# Nanobody variants against a bacterial CRM domain-containing protein

The target was a CRM domain-containing protein from bacteria.

Target sequence: MESGSEDQPRLTGAERSKLRSLAQTLDPKVFVGKAGVNTGIANLLAEAFRNADLVKVRFTAEREEMDKQAQELAKLTESEVIGSVGRTATFFKLGAEIE

Starting nanobody sequence: EVQLVESGGGLVQAGGSLRLSCAASGFISGITVTGWYRQAPGKQRVVVASILTGGGAKYANSVKGRFTISRDNAKNTVYLQMNSLKPEDTAVYYCARKTILTSSKDASWGQGTQVTVSS

Folding the sequences together gives this model.
């Protein structure tokens, strides 16, 4: 079955608010350096999602570029940015099939 | 701690329907993910569908359009409506519940319910 749009589950406003609150307590698991977003970084985030549905990423870029990088990374990993604070953004992806 | 009990399995002809229930007792705080998994003889257990507390759901490609996961918060129960069943859907179906910050290894699991689809 093919989807013409993303297959992410729809989060309610209340759920988004709770996820943003949880994100404040998370340590970053993935770090985006000066080279920016690439397939290597996308693979690291994808691997992190094997252990949790909510993953914080730290960026080195300034806010505007960070937002662009976060959206690019979300697209590559089929995940959703639920919020950002400072130089971090938190990504959500409901668990995938096991291998 | 939470305990899960599956029900609703059985024998059905291909093309038929079944509705599985996963009744939970106990409590896990925060946002939870409840998933339906299945394991065919000799195969690994694989996820079929998952649902968040707020109702957002995700499906394995093999069941999209045929299966619907849903929840009734008042009954603390998660359902799997299985339509257009195929012999390939034959398996023991399990429900599992975890928090959004953990993996299935840390989930609470039910005992399983057998679904058999005959041609």
């Amino acid at each position: 079955m093919e989807s013409g749009s993303e297959d992410q589950p729809r989060l309610t406003g209340a759920e988004r608010s709770k996820l943003r609150s949880l994100a404040q307590t998370l340590d970053p698991k993935v770090f985006v350096g000066k080279a920016g977003v690439n397939t290597g970084i996308a693979n690291l985030l994808a691997e992190a999602f094997r252990n949790a549905d909510l993953v914080k990423v730290r960026f080195t870029a300034e806010r505007e570029e960070m937002d662009k990088q976060a959206q690019e990374l979300a697209k590559l990993t089929e995940s959703e940015v639920i919020g950002s604070v400072g130089r971090t953004a938190t990504f959500f992806k409901l668990g995938a099939e096991i291998e | 701690e939470v305990q899960l009990v599956e029900s609703g399995g059985g024998l059905v002809q291909a093309g038929g329907s079944l509705r599985l229930s996963c009744a939970a007792s106990g409590f896990i705080s925060g946002i939870t993910v409840t998933g339906w998994y299945r394991q065919a003889p000799g195969k690994q257990r694989v996820v079929v569908a998952s649902i968040l507390t707020g109702g957002g759901a995700k499906y394995a490609n093999s069941v999209k359009g045929r299966f619907t996961i849903s929840r009734d918060n008042a009954k603390n129960t998660v359902y799997l409506q299985m339509n257009s069943l195929k012999p390939e859907d034959t398996a023991v179906y399990y429900c599992a519940r975890k928090t959004i910050l953990t993996s299935s290894k840390d989930a609470s699991w039910g005992q399983g319910t057998q679904v058999t689809v005959s041609s």

All structures and outcomes described here were predicted computationally, and none was verified by experiment.

## Trial 1: K58R

In CDR2 of the binder, K58 was changed to arginine. The lysine had rested against target L94 and hydrogen-bonded to its backbone. The predicted affinity conferred by K58R roughly equalled that of the starting design, which remained the current lead. The arginine kept these contacts and also bonded to the backbone of target G95, but the pose shifted, which may have offset any gain.

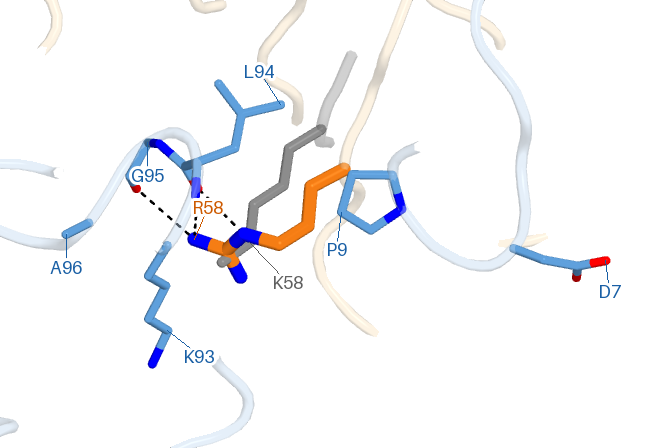
K58R near target K93, L94 and G95, with the old side chain in gray, the new one in orange and target residues in blue. Dashes in these pictures mark polar contacts in a single prediction; the text follows the consensus of the predictions, so the two can differ.

## Trial 2: I100V

In CDR3, binder I100 was shortened to valine. It had contacted target L19, D53 and F92, pairing backbone to backbone with D53. Variant I100V was predicted to be affinity-enhancing and became the current lead. Valine retained those contacts and extended the backbone hydrogen bonding to target L54. Losing a methyl group probably let the loop settle closer while still covering the hydrophobic surface.

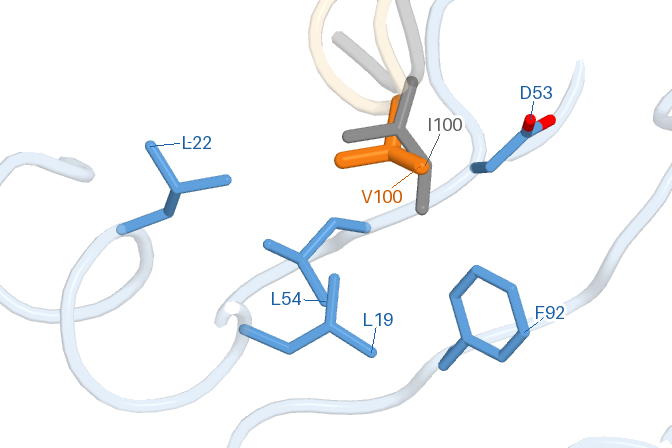
I100V among target L19, D53, L54 and F92.

## Trial 3: L52N

Binder L52, a CDR2 residue lying against target F92 and L94, was replaced by asparagine. The computed outcome was a strongly destabilized complex, and the edit was dropped. The variant could not be placed reliably on the target. An amide is costly to strip of water and was presumably a poor substitute for leucine against these nonpolar side chains.

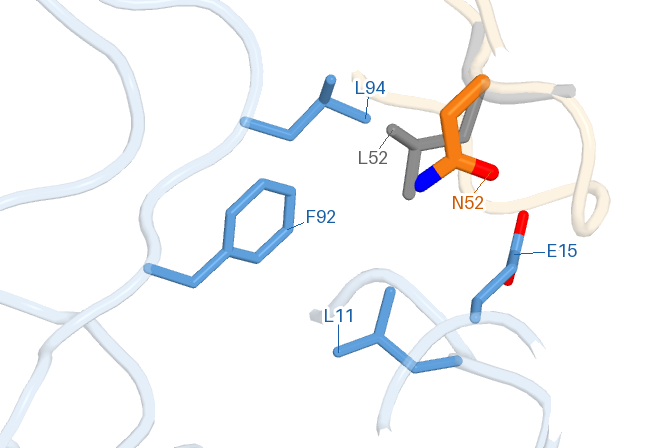
L52N overlaid on the earlier design's pose, with target L11, E15, F92 and L94.

## Trial 4: L101Y

Binder L101 in CDR3, which had touched target L54, became tyrosine. By prediction, L101Y was likely a setback, and it was not kept. The ring reached target L22 and L26 as well as L54, and its backbone bonded to target D53. In CDR2, however, binder S50 lost target L94 and binder L52 lost target F92. Accommodating the larger ring may have come at the expense of packing elsewhere.

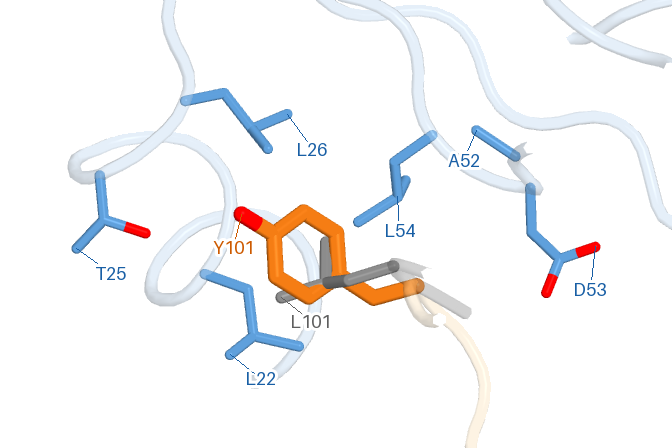
L101Y beside target L22, L26, D53 and L54.

## Trial 5: T102I

Isoleucine replaced binder T102, a CDR3 residue that only grazed target N51 and A52. The predicted effect was highly unfavorable for binding, so threonine stayed. No dependable bound arrangement emerged. The sparse contacts did not explain so large a loss, although the threonine hydroxyl may have helped to shape or solvate the loop.

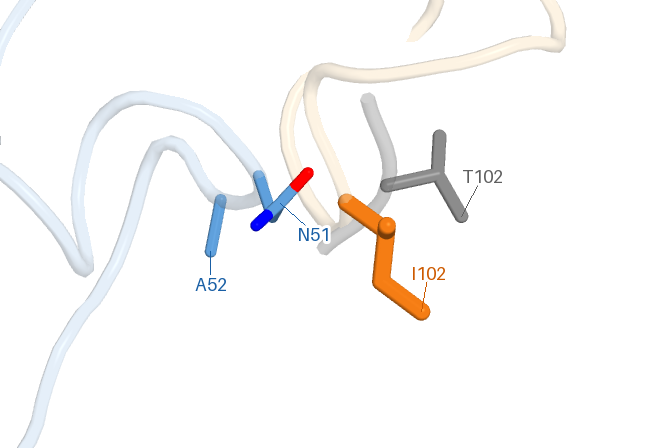
T102I next to target N51 and A52.

## Trial 6: K58R

The binder was again altered by K58R, now with V100 present. Here the lysine lay against target L94 and near the like charge of target K93. The modelled grip on the target was tightened, and the variant became the current lead.

Arginine remained near that charge but packed against target K93, L94 and I98 and hydrogen-bonded to the backbones of L94 and G95. Binder I31 also gained target E15, and binder V47 gained target E97. The broad guanidinium group likely suited the exposed backbone of this target loop. Comparison with trial 1 suggested that its benefit depended on how CDR3 was seated.

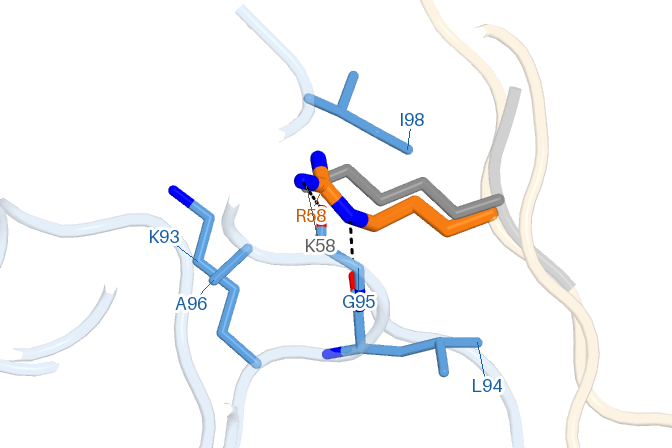
K58R alongside target K93, L94, G95 and I98.

## Trial 7: L52N

L52N was repeated on the current lead, in which binder L52 touched target E15, F92 and L94. The predicted affinity trailed that of the current lead by a wide margin, and leucine was retained. Once more, the binding geometry was uncertain. The added arginine contacts apparently could not make up for losing this hydrophobic side chain.

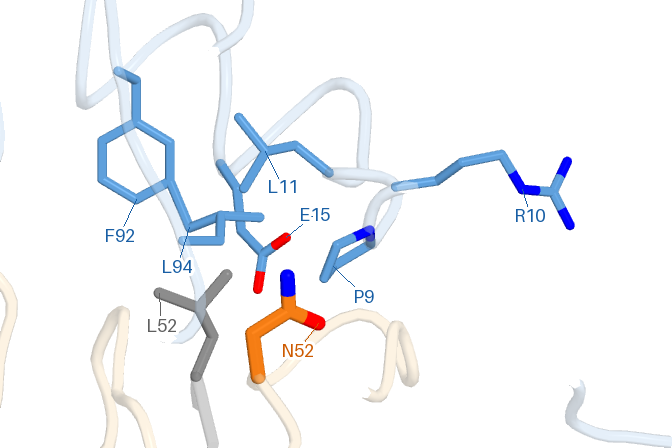
L52N with target L11, E15, F92 and L94.

## Trial 8: R58L and V100I

Binder R58 became leucine and V100 returned to isoleucine. The arginine had engaged target K93, L94, G95 and I98, and the valine target L19, D53, L54 and F92. The variant was predicted to be sharply affinity-lowering and was set aside.

In a shifted pose, binder L58 touched only target L94, its side chain being unable to donate hydrogen bonds. Binder I100 lost both packing and backbone bonding with target L54. Each edit plausibly contributed, but their shares could not be separated.

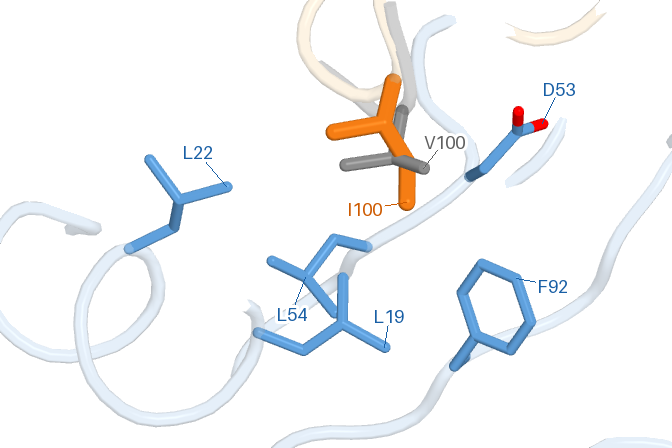
V100I among target L19, D53, L54 and F92.

## Trial 9: S104A

Binder S104 in CDR3, hydrogen-bonded to target E97 through side chain and backbone, was reduced to alanine. The computed outcome left the stability of the complex about unchanged, and serine was kept. Alanine scarcely reached target E97, and binder S103 lost its backbone pairing with target N51. These bonds probably added little net stability, as is common where water can take their place.

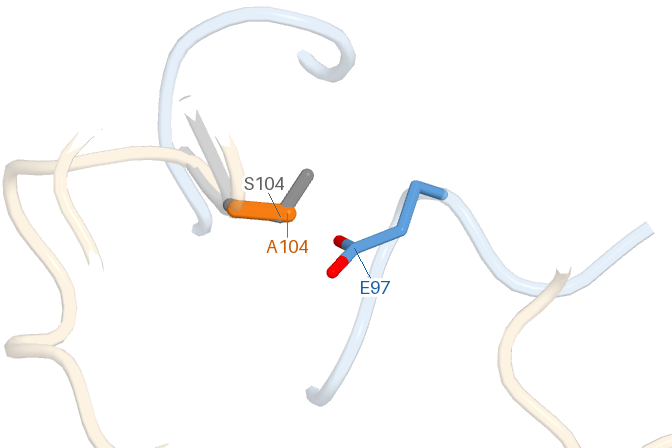
S104A beside target E97.

## Trial 10: V100N

Asparagine replaced binder V100, which had nestled against target L19, D53, L54 and F92 and paired with the backbones of D53 and L54. V100N was predicted to be a major setback and was discarded. The pose moved, leaving the asparagine without a lasting partner, while binder L101 took over the backbone pairing. A nonpolar side chain at position 100 therefore seemed necessary to hold the loop in register.

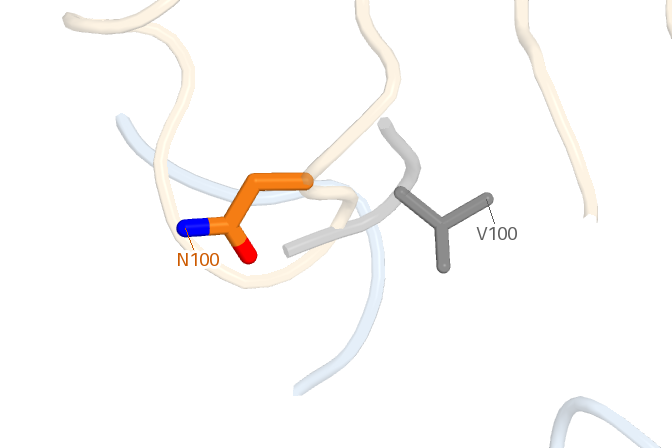
V100N, with the old binder superimposed on the new pose and no target residue near enough to be drawn.

## Trial 11: K98D and T102D

Binder K98 and T102, both in CDR3, became aspartates. The lysine had formed a salt bridge with target D53, while the threonine brushed target N51, A52 and D53. The expected effect on binding was very unfavorable, and neither edit was kept. No trustworthy pose was obtained. Losing the salt bridge and placing negative charge near target D53 was a plausible cause, though position 102 had also been sensitive to an uncharged replacement.

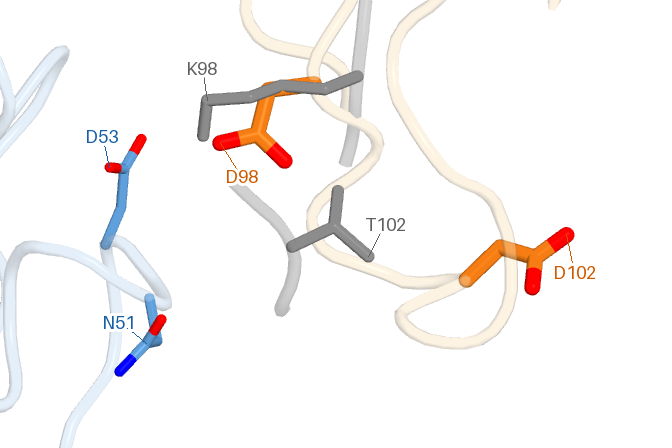
K98D and T102D overlaid on the earlier design's pose, with target N51 and D53.

## Trial 12: T53E and G56S

The binder was altered in CDR2 by T53E and G56S. T53 had made only glancing contact with target E15, as had G56 with target P9, R10 and L94. The predicted grip on the target was tightened, and both edits entered the current lead.

Binder S56 bonded to the backbone of target R10, rested against target L11, and hydrogen-bonded to target E15 through side chain and backbone. Binder E53 merely skimmed target E15 and K18. Elsewhere, the binder's G55 backbone bonded to target E15, and binder I31 and L101 reached target L22, although I31 lost target E15. The polar network around the serine was the likelier source of the gain, but neither edit was tested alone.

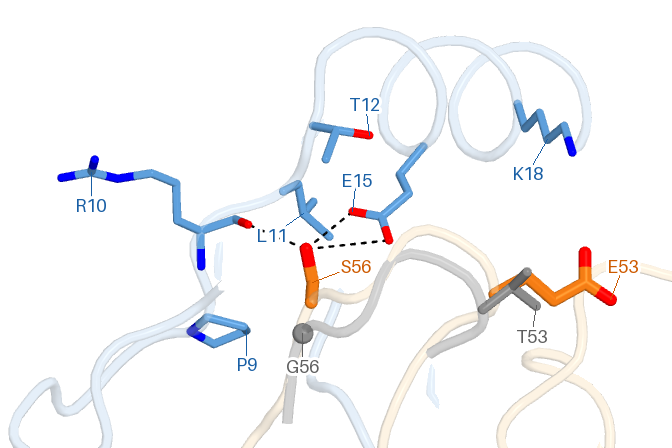
T53E and G56S near target R10, L11, E15 and K18.

## Trial 13: L52V

Binder L52, in contact with target E15, F92 and L94, was shortened to valine. The computed affinity conferred by L52V trailed that of the current lead, which stood. Valine reached only target F92. Binder G54 lost its bond to target E15 and binder V100 lost target F92, and a new salt bridge from binder E53 to target K18 did not compensate. Position 52 appeared to need leucine's reach as well as its hydrophobicity.

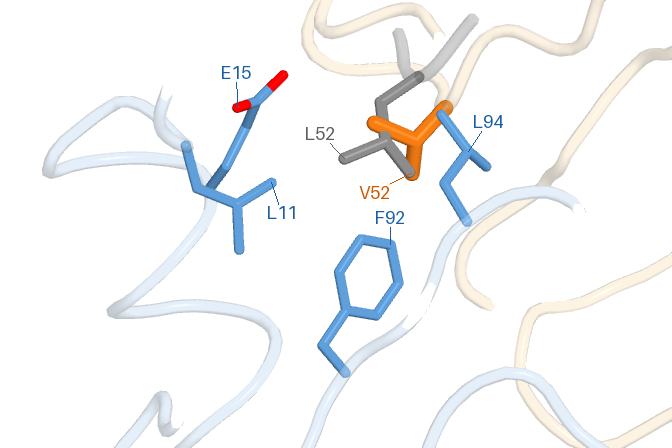
L52V with target L11, E15, F92 and L94.

## Trial 14: S56R and R58Y

Binder S56, which had engaged target R10, L11 and E15, became arginine. Binder R58, which had held target K93, L94 and G95, became tyrosine. The variant was predicted to be affinity-lowering and was not carried forward.

Binder R56 kept target L11 and formed a salt bridge with target E80, while binder Y58 lay against target L94 and G95. The earlier hydrogen bonds from both positions disappeared, and together they may have been worth more than the new charge pair.

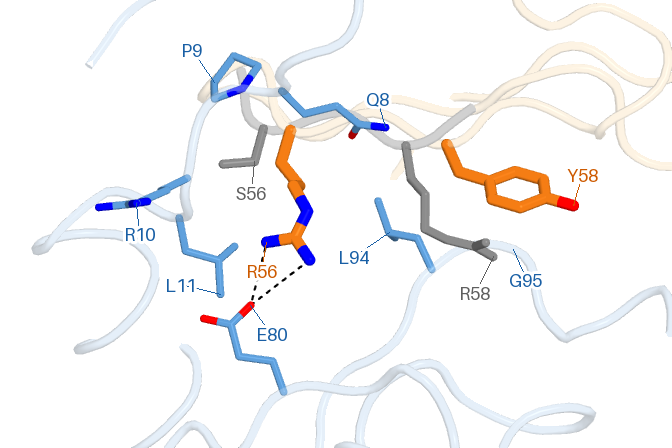
S56R and R58Y near target L11, E80, L94 and G95.

## Trial 15: R58H and V100M

Histidine replaced binder R58, the partner of target K93, L94 and G95. Methionine replaced binder V100, which had touched target L19 and F92 and paired with the backbones of target D53 and L54. The modelled outcome was a greatly destabilized complex, and both edits were dropped.

Binder H58 touched target L94 and G95 but bonded to the backbone of target D7 instead. Binder M100 reached target L22 yet lost the pairing with target L54. Shorter reach at position 58 and extra length at position 100 could each have been responsible.

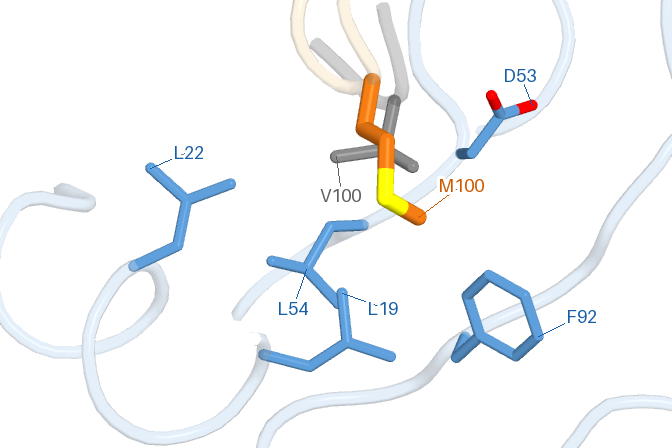
V100M among target L19, L22, D53, L54 and F92.

## Trial 16: V100Y and T102Q

Binder V100, seated on target L19 and F92 and backbone-bonded to target D53 and L54, became tyrosine. Binder T102, at the fringe of target N51 and A52, became glutamine. By prediction, the pair was likely a severe setback, and the current lead was retained.

Tyrosine spread over target L19, L22, D53, L54, F92 and L94, while glutamine stayed peripheral. The pose shifted, the backbone bond to target L54 vanished, and binder L52 lost target F92. The ring may have wedged the surfaces apart, though a cost from T102Q could not be excluded.

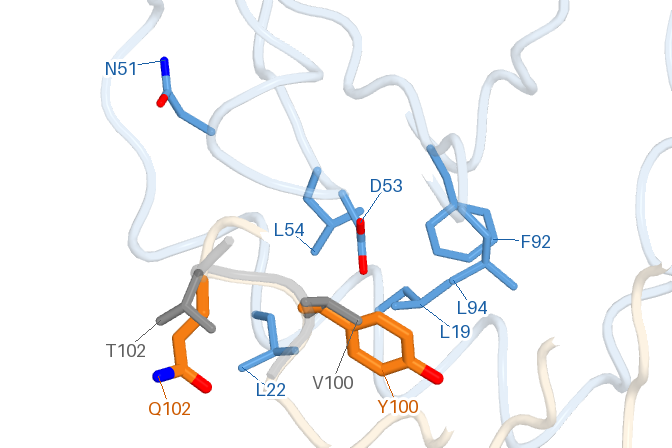
V100Y and T102Q with target L19, N51, D53, L54 and F92.

## Trial 17: T102N and S104N

Asparagines replaced binder T102, which had lightly touched target N51 and A52, and binder S104, which had hydrogen-bonded to target E97. The predicted effect was unfavorable for binding, and neither was kept. Both asparagines made only marginal contact, and binder V47 and V100 lost target I98 and F92, respectively. Because S104A had shed the E97 bonds at little cost, a change in loop shape from either edit seemed the likelier explanation.

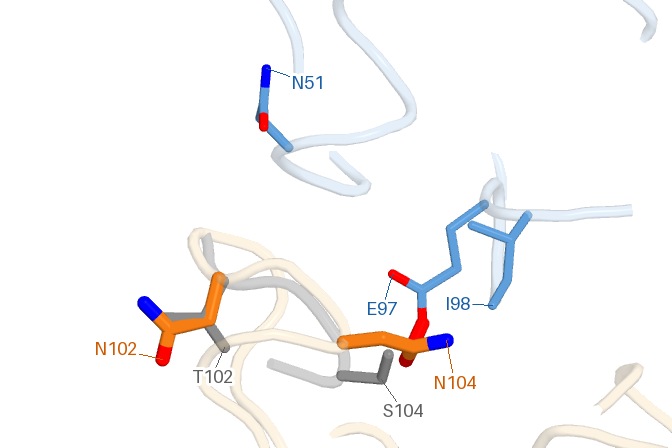
T102N and S104N near target N51, E97 and I98.

## Final design and preferences of the target

The best design overall carried T53E, G56S, K58R and I100V, and was predicted to bind far better than the start.

Final sequence: EVQLVESGGGLVQAGGSLRLSCAASGFISGITVTGWYRQAPGKQRVVVASILEGGSARYANSVKGRFTISRDNAKNTVYLQMNSLKPEDTAVYYCARKTVLTSSKDASWGQGTQVTVSS

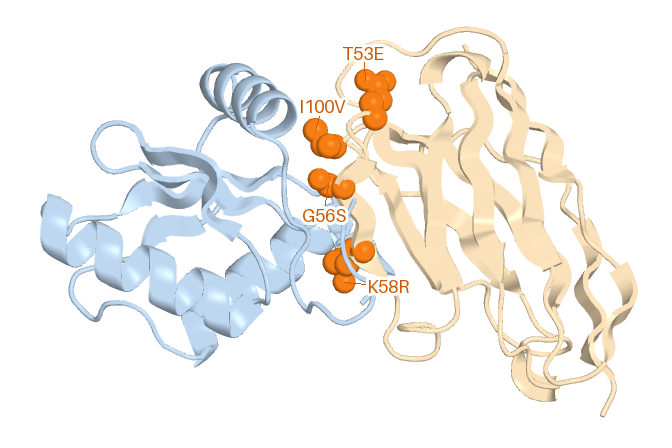
The whole final complex, with the target in pale blue, the binder in pale orange and the side chains that differ from the start as orange spheres.

The predictions favored closely sized aliphatic residues over the target's hydrophobic surface. Valine at binder position 100 covered target L19 and F92 while allowing backbone pairing with target D53 and L54. Leucine was preferred at binder position 52, against target F92 and L94, and at position 101, against target L22, L26 and L54.

Around this core, they favored arginine at binder position 58, in combination with V100, to bond to the backbone of target L94 and G95. They also favored a small hydrogen-bonding serine at position 56, introduced together with E53, facing target R10 and E15. Binder K98 supplied a positive partner for target D53, and T102 was best retained despite its slight contact, whereas S104 tolerated alanine.

The changes to avoid, on these predictions, were polar residues at binder positions 52 and 100, a shorter side chain at 52, added bulk at 100 or 101, and paired acidic residues near target D53. Larger side chains that touched more of the target fared worse when backbone pairing or neighboring packing was lost in exchange.